An aspartate on one of the target's helices stands out at this site, a negative charge set among a cysteine, an alanine and a pair of valines. The target is a chorismate mutase domain-containing protein from Actinomycetes, and the binder is a 66-residue minibinder that meets it with two helices.

Target sequence: MTEQEEPAASGAEDDVLAPLRDRLDAGDEQILGLIAQRMETCLEIARLKAEHGIPMMQPSRVGLVVGRARRFAADHGLPEEYLGDLFERIVAETCVQEDVLMAKLGEGSDR

Starting binder: FKPHMTEVDKVSLRQLRYHLREAERYARKVARAKAEGRSPEEVESHELELAAKKKNAAIIIEYFAQ

Here is the predicted structure of the unmutated complex.
């Protein structure tokens, strides 16, 4: 059996854009990887807080993290509300998953 | 007496709204999983998520009560 690969004849516009789309796809993969790494690090911190009796994150701390994202946007010519809203969502999910982990760890102690 | 909302206050209010909305969504997930006879592990997983979202909302409410 011959192995033949035939590109789509109707795709001249897609051929022009393909290198840039490949760049976007690669960047998206890096973004997703960093989000996953951030969550993993936050959960490692949560485990240490539980082990050492360190207080959980407070709303003022969440505000500081979001504020840093807004300042970064301002410094790099990006809309502040865009990065602020993005980090609000990232932090909100982090807080949830930290509480899920803490609840699981608390099952074996007198918490 | 509070003359205006700080940036922390604004972020906290948006976080509260998010966690309340997510708690409603997960309450429906728990109910659906039970009605469909899903595994006890899946139901418990959704219940932990629901409890966490409620806990986060409560922490933020406490912040505004200070």
């Amino acid at each position: 059996m011959t192995e033949q690969e035939e590109p789509a004849a109707s795709g001249a516009e897609d051929d022009v854009l393909a290198p840039l789309r490949d760049r976007l796809d690669a960047g998206d993969e890096q973004i997703l990887g960093l989000i996953a790494q951030r969550m993993e690090t936050c959960l490692e911190i949560a485990r240490l807080k539980a082990e050492h009796g360190i207080p959980m994150m407070q709303p003022s701390r969440v505000g500081l993290v979001v504020g840093r994202a807004r300042r970064f946007a301002a410094d790099h010519g990006l809309p502040e509300e865009y990065l602020g809203d993005l980090f609000e969502r990232i932090v909100a999910e982090t807080c949830v998953q930290e509480d899920v982990l803490m609840a699981k760890l608390g099952e074996g102690s007198d918490r | 007496f509070k003359p205006h909302m700080t940036e922390v206050d604004k972020v906290s209010l948006r976080q509260l709204r998010y966690h309340l909305r997510e708690a409603e969504r997960y309450a429906r997930k728990v109910a659906r999983a039970k009605a469909e006879g899903r595994s006890p592990e899946e139901v418990e997983s959704h219940e932990l998520e629901l409890a966490a979202k409620k806990k986060n909302a409560a922490i933020i409410i406490e912040y505004f009560a200070q």

Every structure and binding outcome here is computed, not measured.

On the binder's first helix, V8, V11, R14, Q15, Y18 and H19 cover a patch formed by target S60, V62, V66, E88, R89 and A92. The second helix runs from target K104, past V96 and that aspartate, D99, to P59. Each candidate is compared with its parent, the best design so far, and mutations always refer to the binder.

Carrying V8A and Y18M, the candidate is probably a much weaker binder than the parent. Binder V8 rests against target S60, while Y18 lies on target R89 and A92 and hydrogen-bonds to the arginine. The mutant has no reliable placement. Lost packing is a plausible cause, but the two mutations cannot be separated.

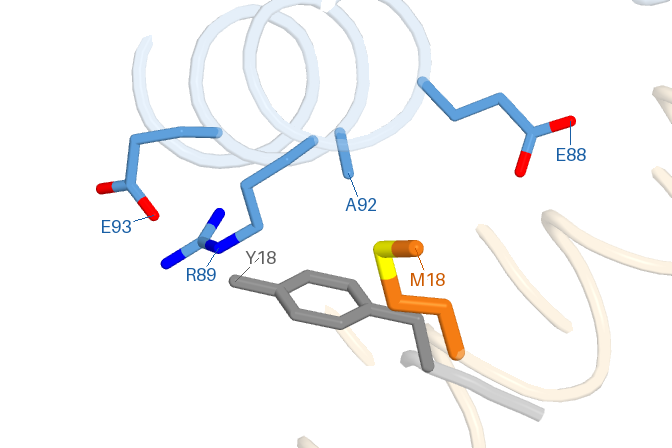
Y18M beside target E88, R89, A92 and E93, with the old side chain gray, the new one orange and target residues blue. Only one of the repeated predictions is pictured each time, with dashes for its possible hydrogen bonds; some don't hold up in repeat predictions, and the text doesn't count them.

Binding-wise, the V8Y variant is predicted to be impaired. Tyrosine replaces the compact valine against target S60, and the complex becomes uncertain. The ring may simply be too large for this spot.

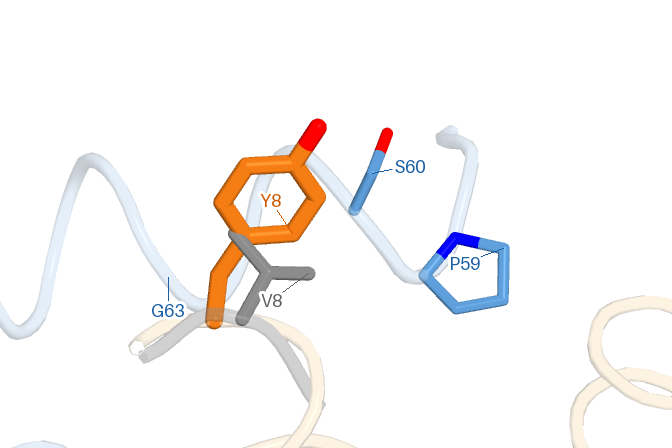
V8Y with target P59, S60 and G63.

The expected effect of Q15S with I59L on affinity is strongly detrimental. Binder Q15 touches target V62 and A92 and hydrogen-bonds to the backbone of E88, while binder I59, on the second helix, meets target P59. No dependable pose emerges. Serine is probably too short to span the glutamine's contacts, though the leucine may contribute too.

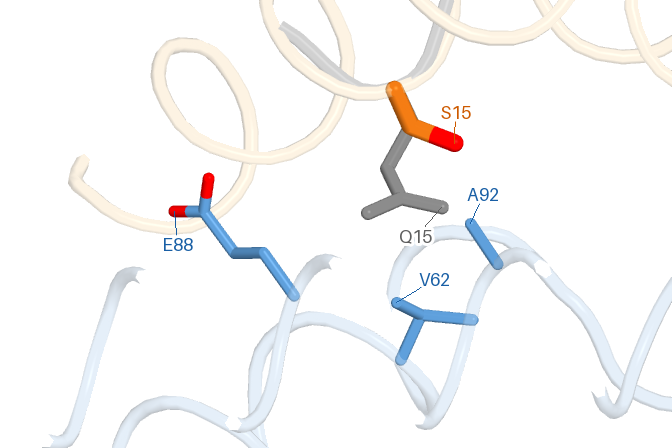
Q15S, overlaid on the parent's pose, with target V62, E88 and A92.

L48F is a predicted loss for binding. On the second helix, the leucine leans on target K104, whose long side chain offers a nonpolar surface. Phenylalanine leaves the docking unclear, perhaps because a rigid ring fits that surface less well.

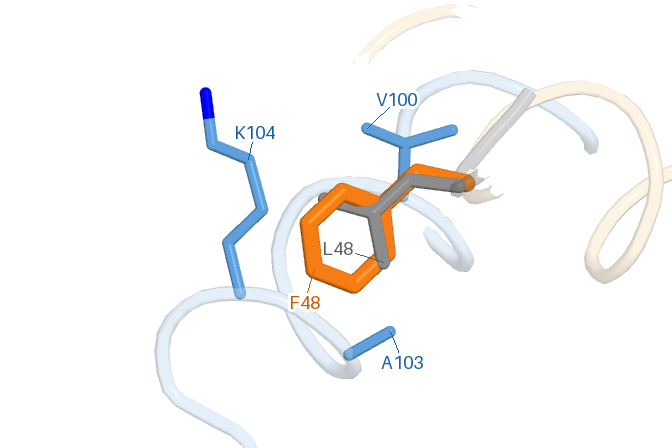
L48F with target V100, A103 and K104.

The modelled effect of E49T with I59R, judged against the parent, is an improvement in binding. Binder E49 hydrogen-bonds to target Q97 but sits near the like charge of E93; neutral threonine only grazes target V96 and V100. Binder R59 trades packing on target P59 for a salt bridge with D99, and binder V11 gains contact with target G63. Less repulsion, the new charge pair or both could explain the gain. Both mutations are carried forward.

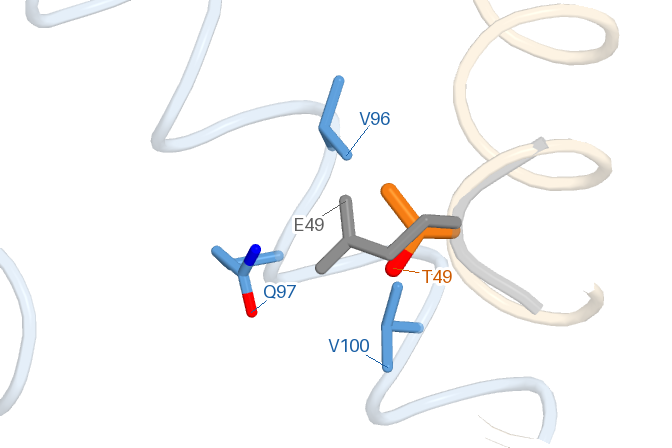
E49T with target V96, Q97 and V100.

With R14G and K55I, the candidate probably binds far more weakly than the parent. Binder R14 packs against target E88 and forms a salt bridge with it, whereas binder K55 now only brushes target D99. The mutant cannot be placed with confidence. Glycine removes the charge pair and tends to destabilize helices, making it the likelier culprit, though it is not tested alone.

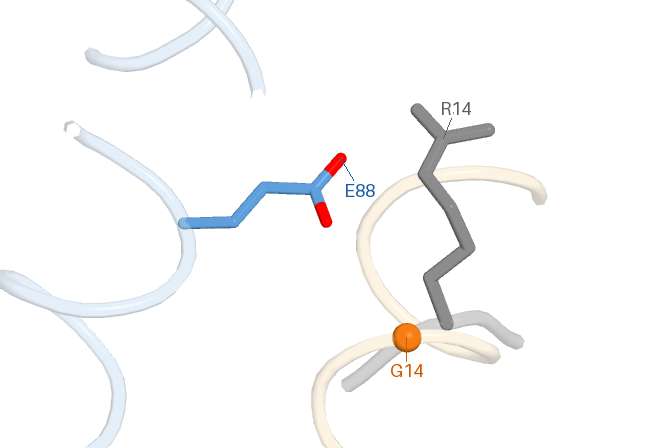
R14G with target E88.

The I60Y variant shows improved binding in the prediction. The isoleucine, on the second helix, has no consistent target contact, but tyrosine reaches target P59. Aromatic rings often stack well on proline, which may be the benefit here. Y60 joins the parent.

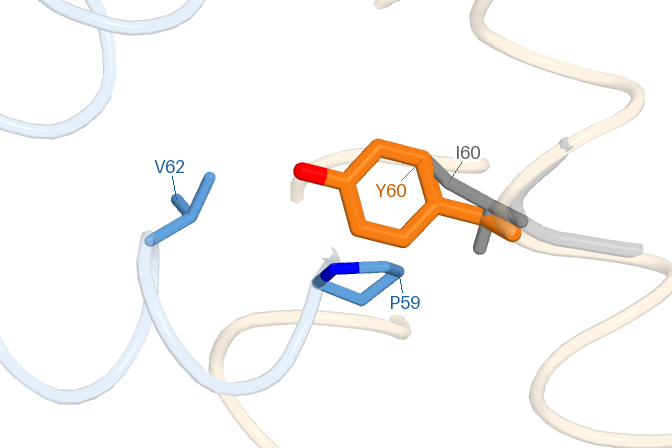
I60Y with target P59 and V62.

For Y18Q, the expected effect on affinity is severely detrimental. The tyrosine lies against target R89 and A92, and glutamine scarcely reaches either. This suggests that the position needs a broad packing surface, which a flexible polar side chain does not supply.

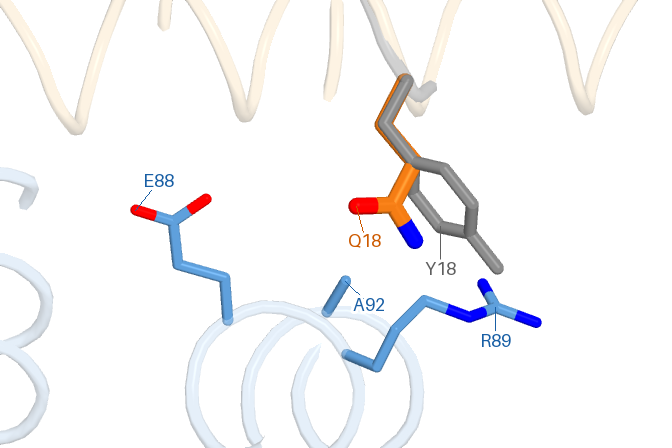
Y18Q with target E88, R89 and A92.

V11K is a large predicted loss for binding. The first-helix valine nestles against target G63, V66 and E88, and with lysine no convincing complex forms. A nearby glutamate might seem to invite a positive charge, but the space probably suits a short hydrophobic group.

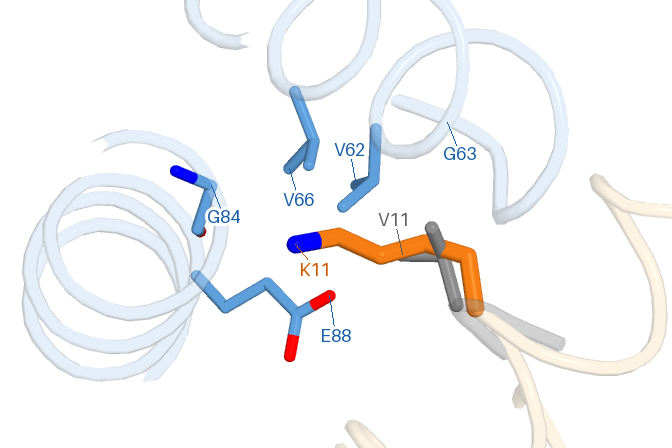
V11K, overlaid on the parent's pose, with target V62, G63, V66, G84 and E88.

Judged against the parent, H19R with L48E brings a sharp reduction in computed binding. Binder H19 sits on target A92 and binder L48 on target K104, and the mutant's position is unresolved. Arginine may crowd the alanine, or glutamate may sacrifice nonpolar packing despite the neighboring lysine.

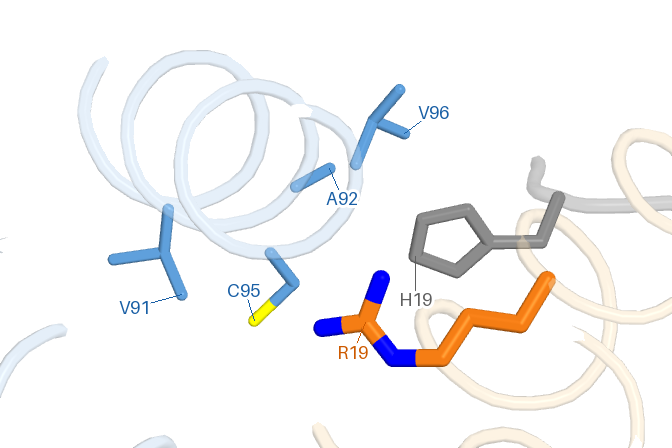
H19R with target V91, A92, C95 and V96.

Carrying A52H, the binder probably holds on far more weakly than the parent. This second-helix alanine fits against target V96 and D99. Histidine gives no trustworthy pose, as might happen if the helices approach too closely to admit a ring.

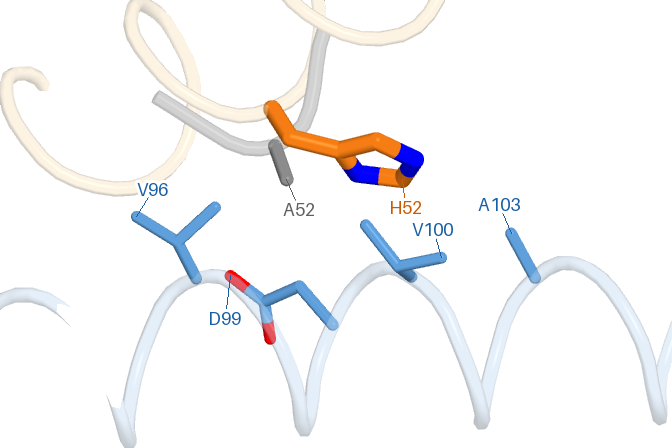
A52H with target V96, D99, V100 and A103.

Binding-wise, the Y18F and N56W variant is modelled as impaired. Binder F18 keeps the packing on target R89 and A92. Binder N56 touches target C95 and hydrogen-bonds to D99; tryptophan retains both interactions and adds packing on target P59 and V96, plus a hydrogen bond to the C95 backbone. The contacts look richer and do not explain the loss.

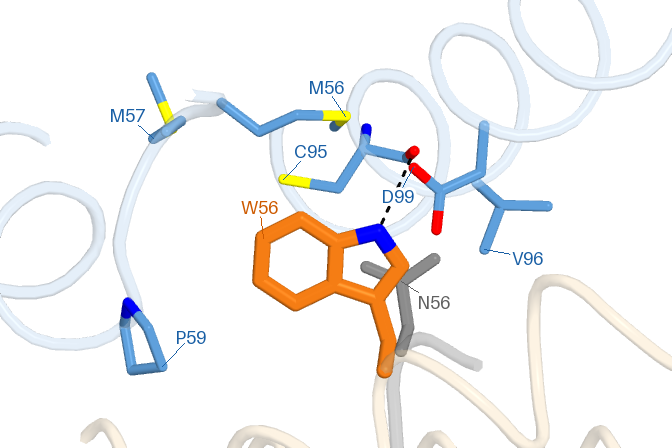
N56W with target M56, M57, P59, C95, V96 and D99.

Together, A52L and R59N are expected to be highly detrimental to affinity. Leucine adds bulk where the alanine meets target V96 and D99, and asparagine cannot keep the arginine's salt bridge to D99. Either could account for the lack of a settled pose.

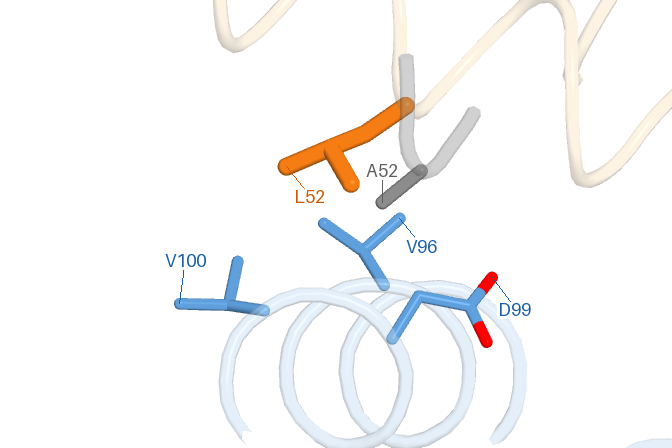
A52L with target V96, D99 and V100.

Y18W with K53N is a predicted gain for binding. Tryptophan stays on target R89 but gives up A92, and binder N53 only skims target V96, where the lysine packed. Binder L48 also picks up target V100. A larger ring against the arginine or a small shift of the second helix could help, but neither mutation can take the credit alone. Both are kept.

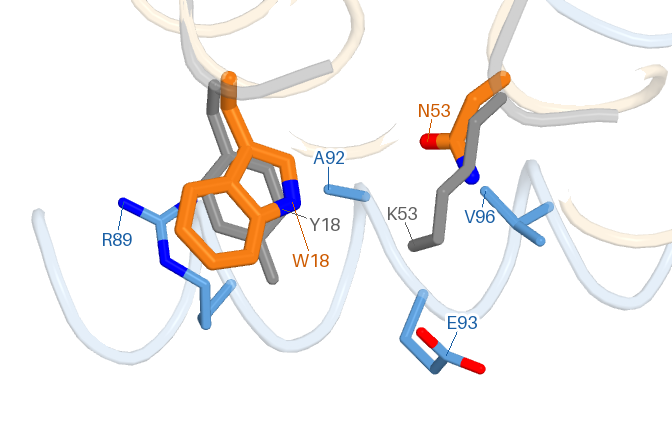
Y18W and K53N with target R89, A92, E93 and V96.

The computed effect of R17N on binding is about neutral. Neither side chain at this first-helix position makes lasting contact with the target, which fits the result. The parent keeps R17.

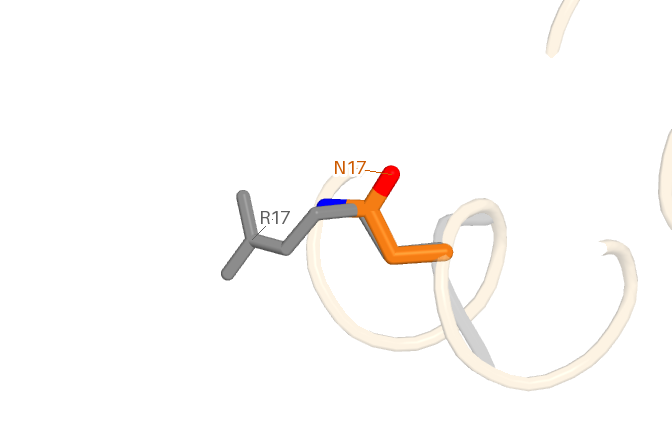
R17N, with no target residue near enough to draw.

With A52I and N56S, the candidate is probably a far weaker binder than the parent. Binder A52 rests on target V96, and binder N56 contacts target C95 and D99. The mutant finds no clear placement. Isoleucine may crowd the valine, while serine may fall short of the aspartate.

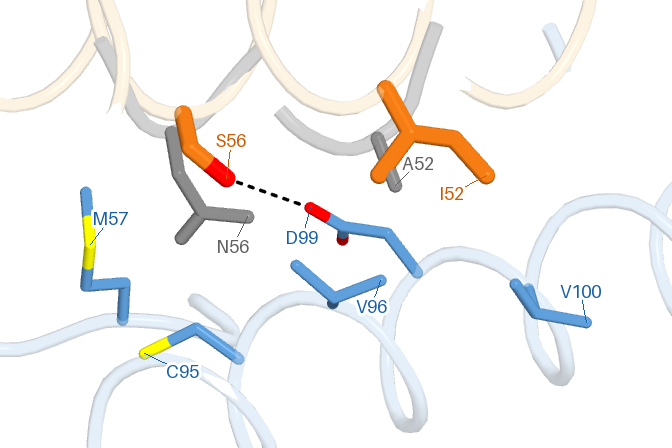
A52I and N56S with target M57, C95, V96, D99 and V100.

The best design overall carries Y18W, E49T, K53N, I59R and I60Y. It ranks far above the start in predicted binding, and its interface is modelled with confidence.

Final binder: FKPHMTEVDKVSLRQLRWHLREAERYARKVARAKAEGRSPEEVESHELTLAANKKNAARYIEYFAQ

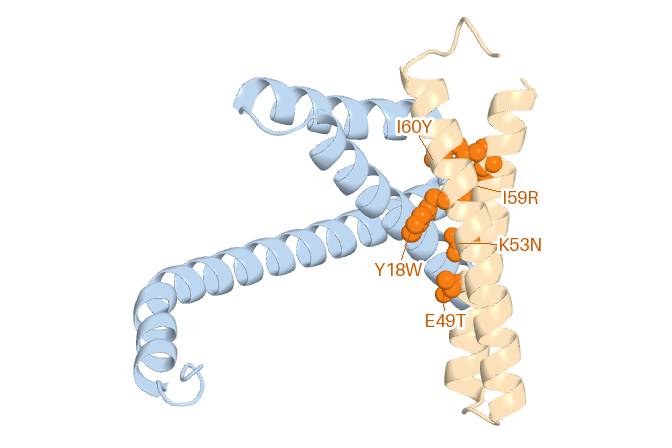
The final complex, with the target pale blue, the binder pale orange and side chains that differ from the start as orange spheres.

On the binder's first helix, the predictions favor compact valines at 8 and 11, against target S60 and V66, and a large aromatic at 18, against target R89. They also favor keeping binder R14 paired with target E88, Q15 on target V62 and H19 on target A92, although that evidence comes from double mutants.

On the second helix, they favor leucine at 48 against target V100 and K104, a small alanine at 52 against V96, and tyrosine at 60 against M57 and P59. The best design meets target D99 with a hydrogen bond from binder N56 and a salt bridge from binder R59, and leaves position 49 uncharged. The things to avoid are bulk at binder position 52, lysine at 11, the rings tried at 8 and 48, and loss of the ring at 18.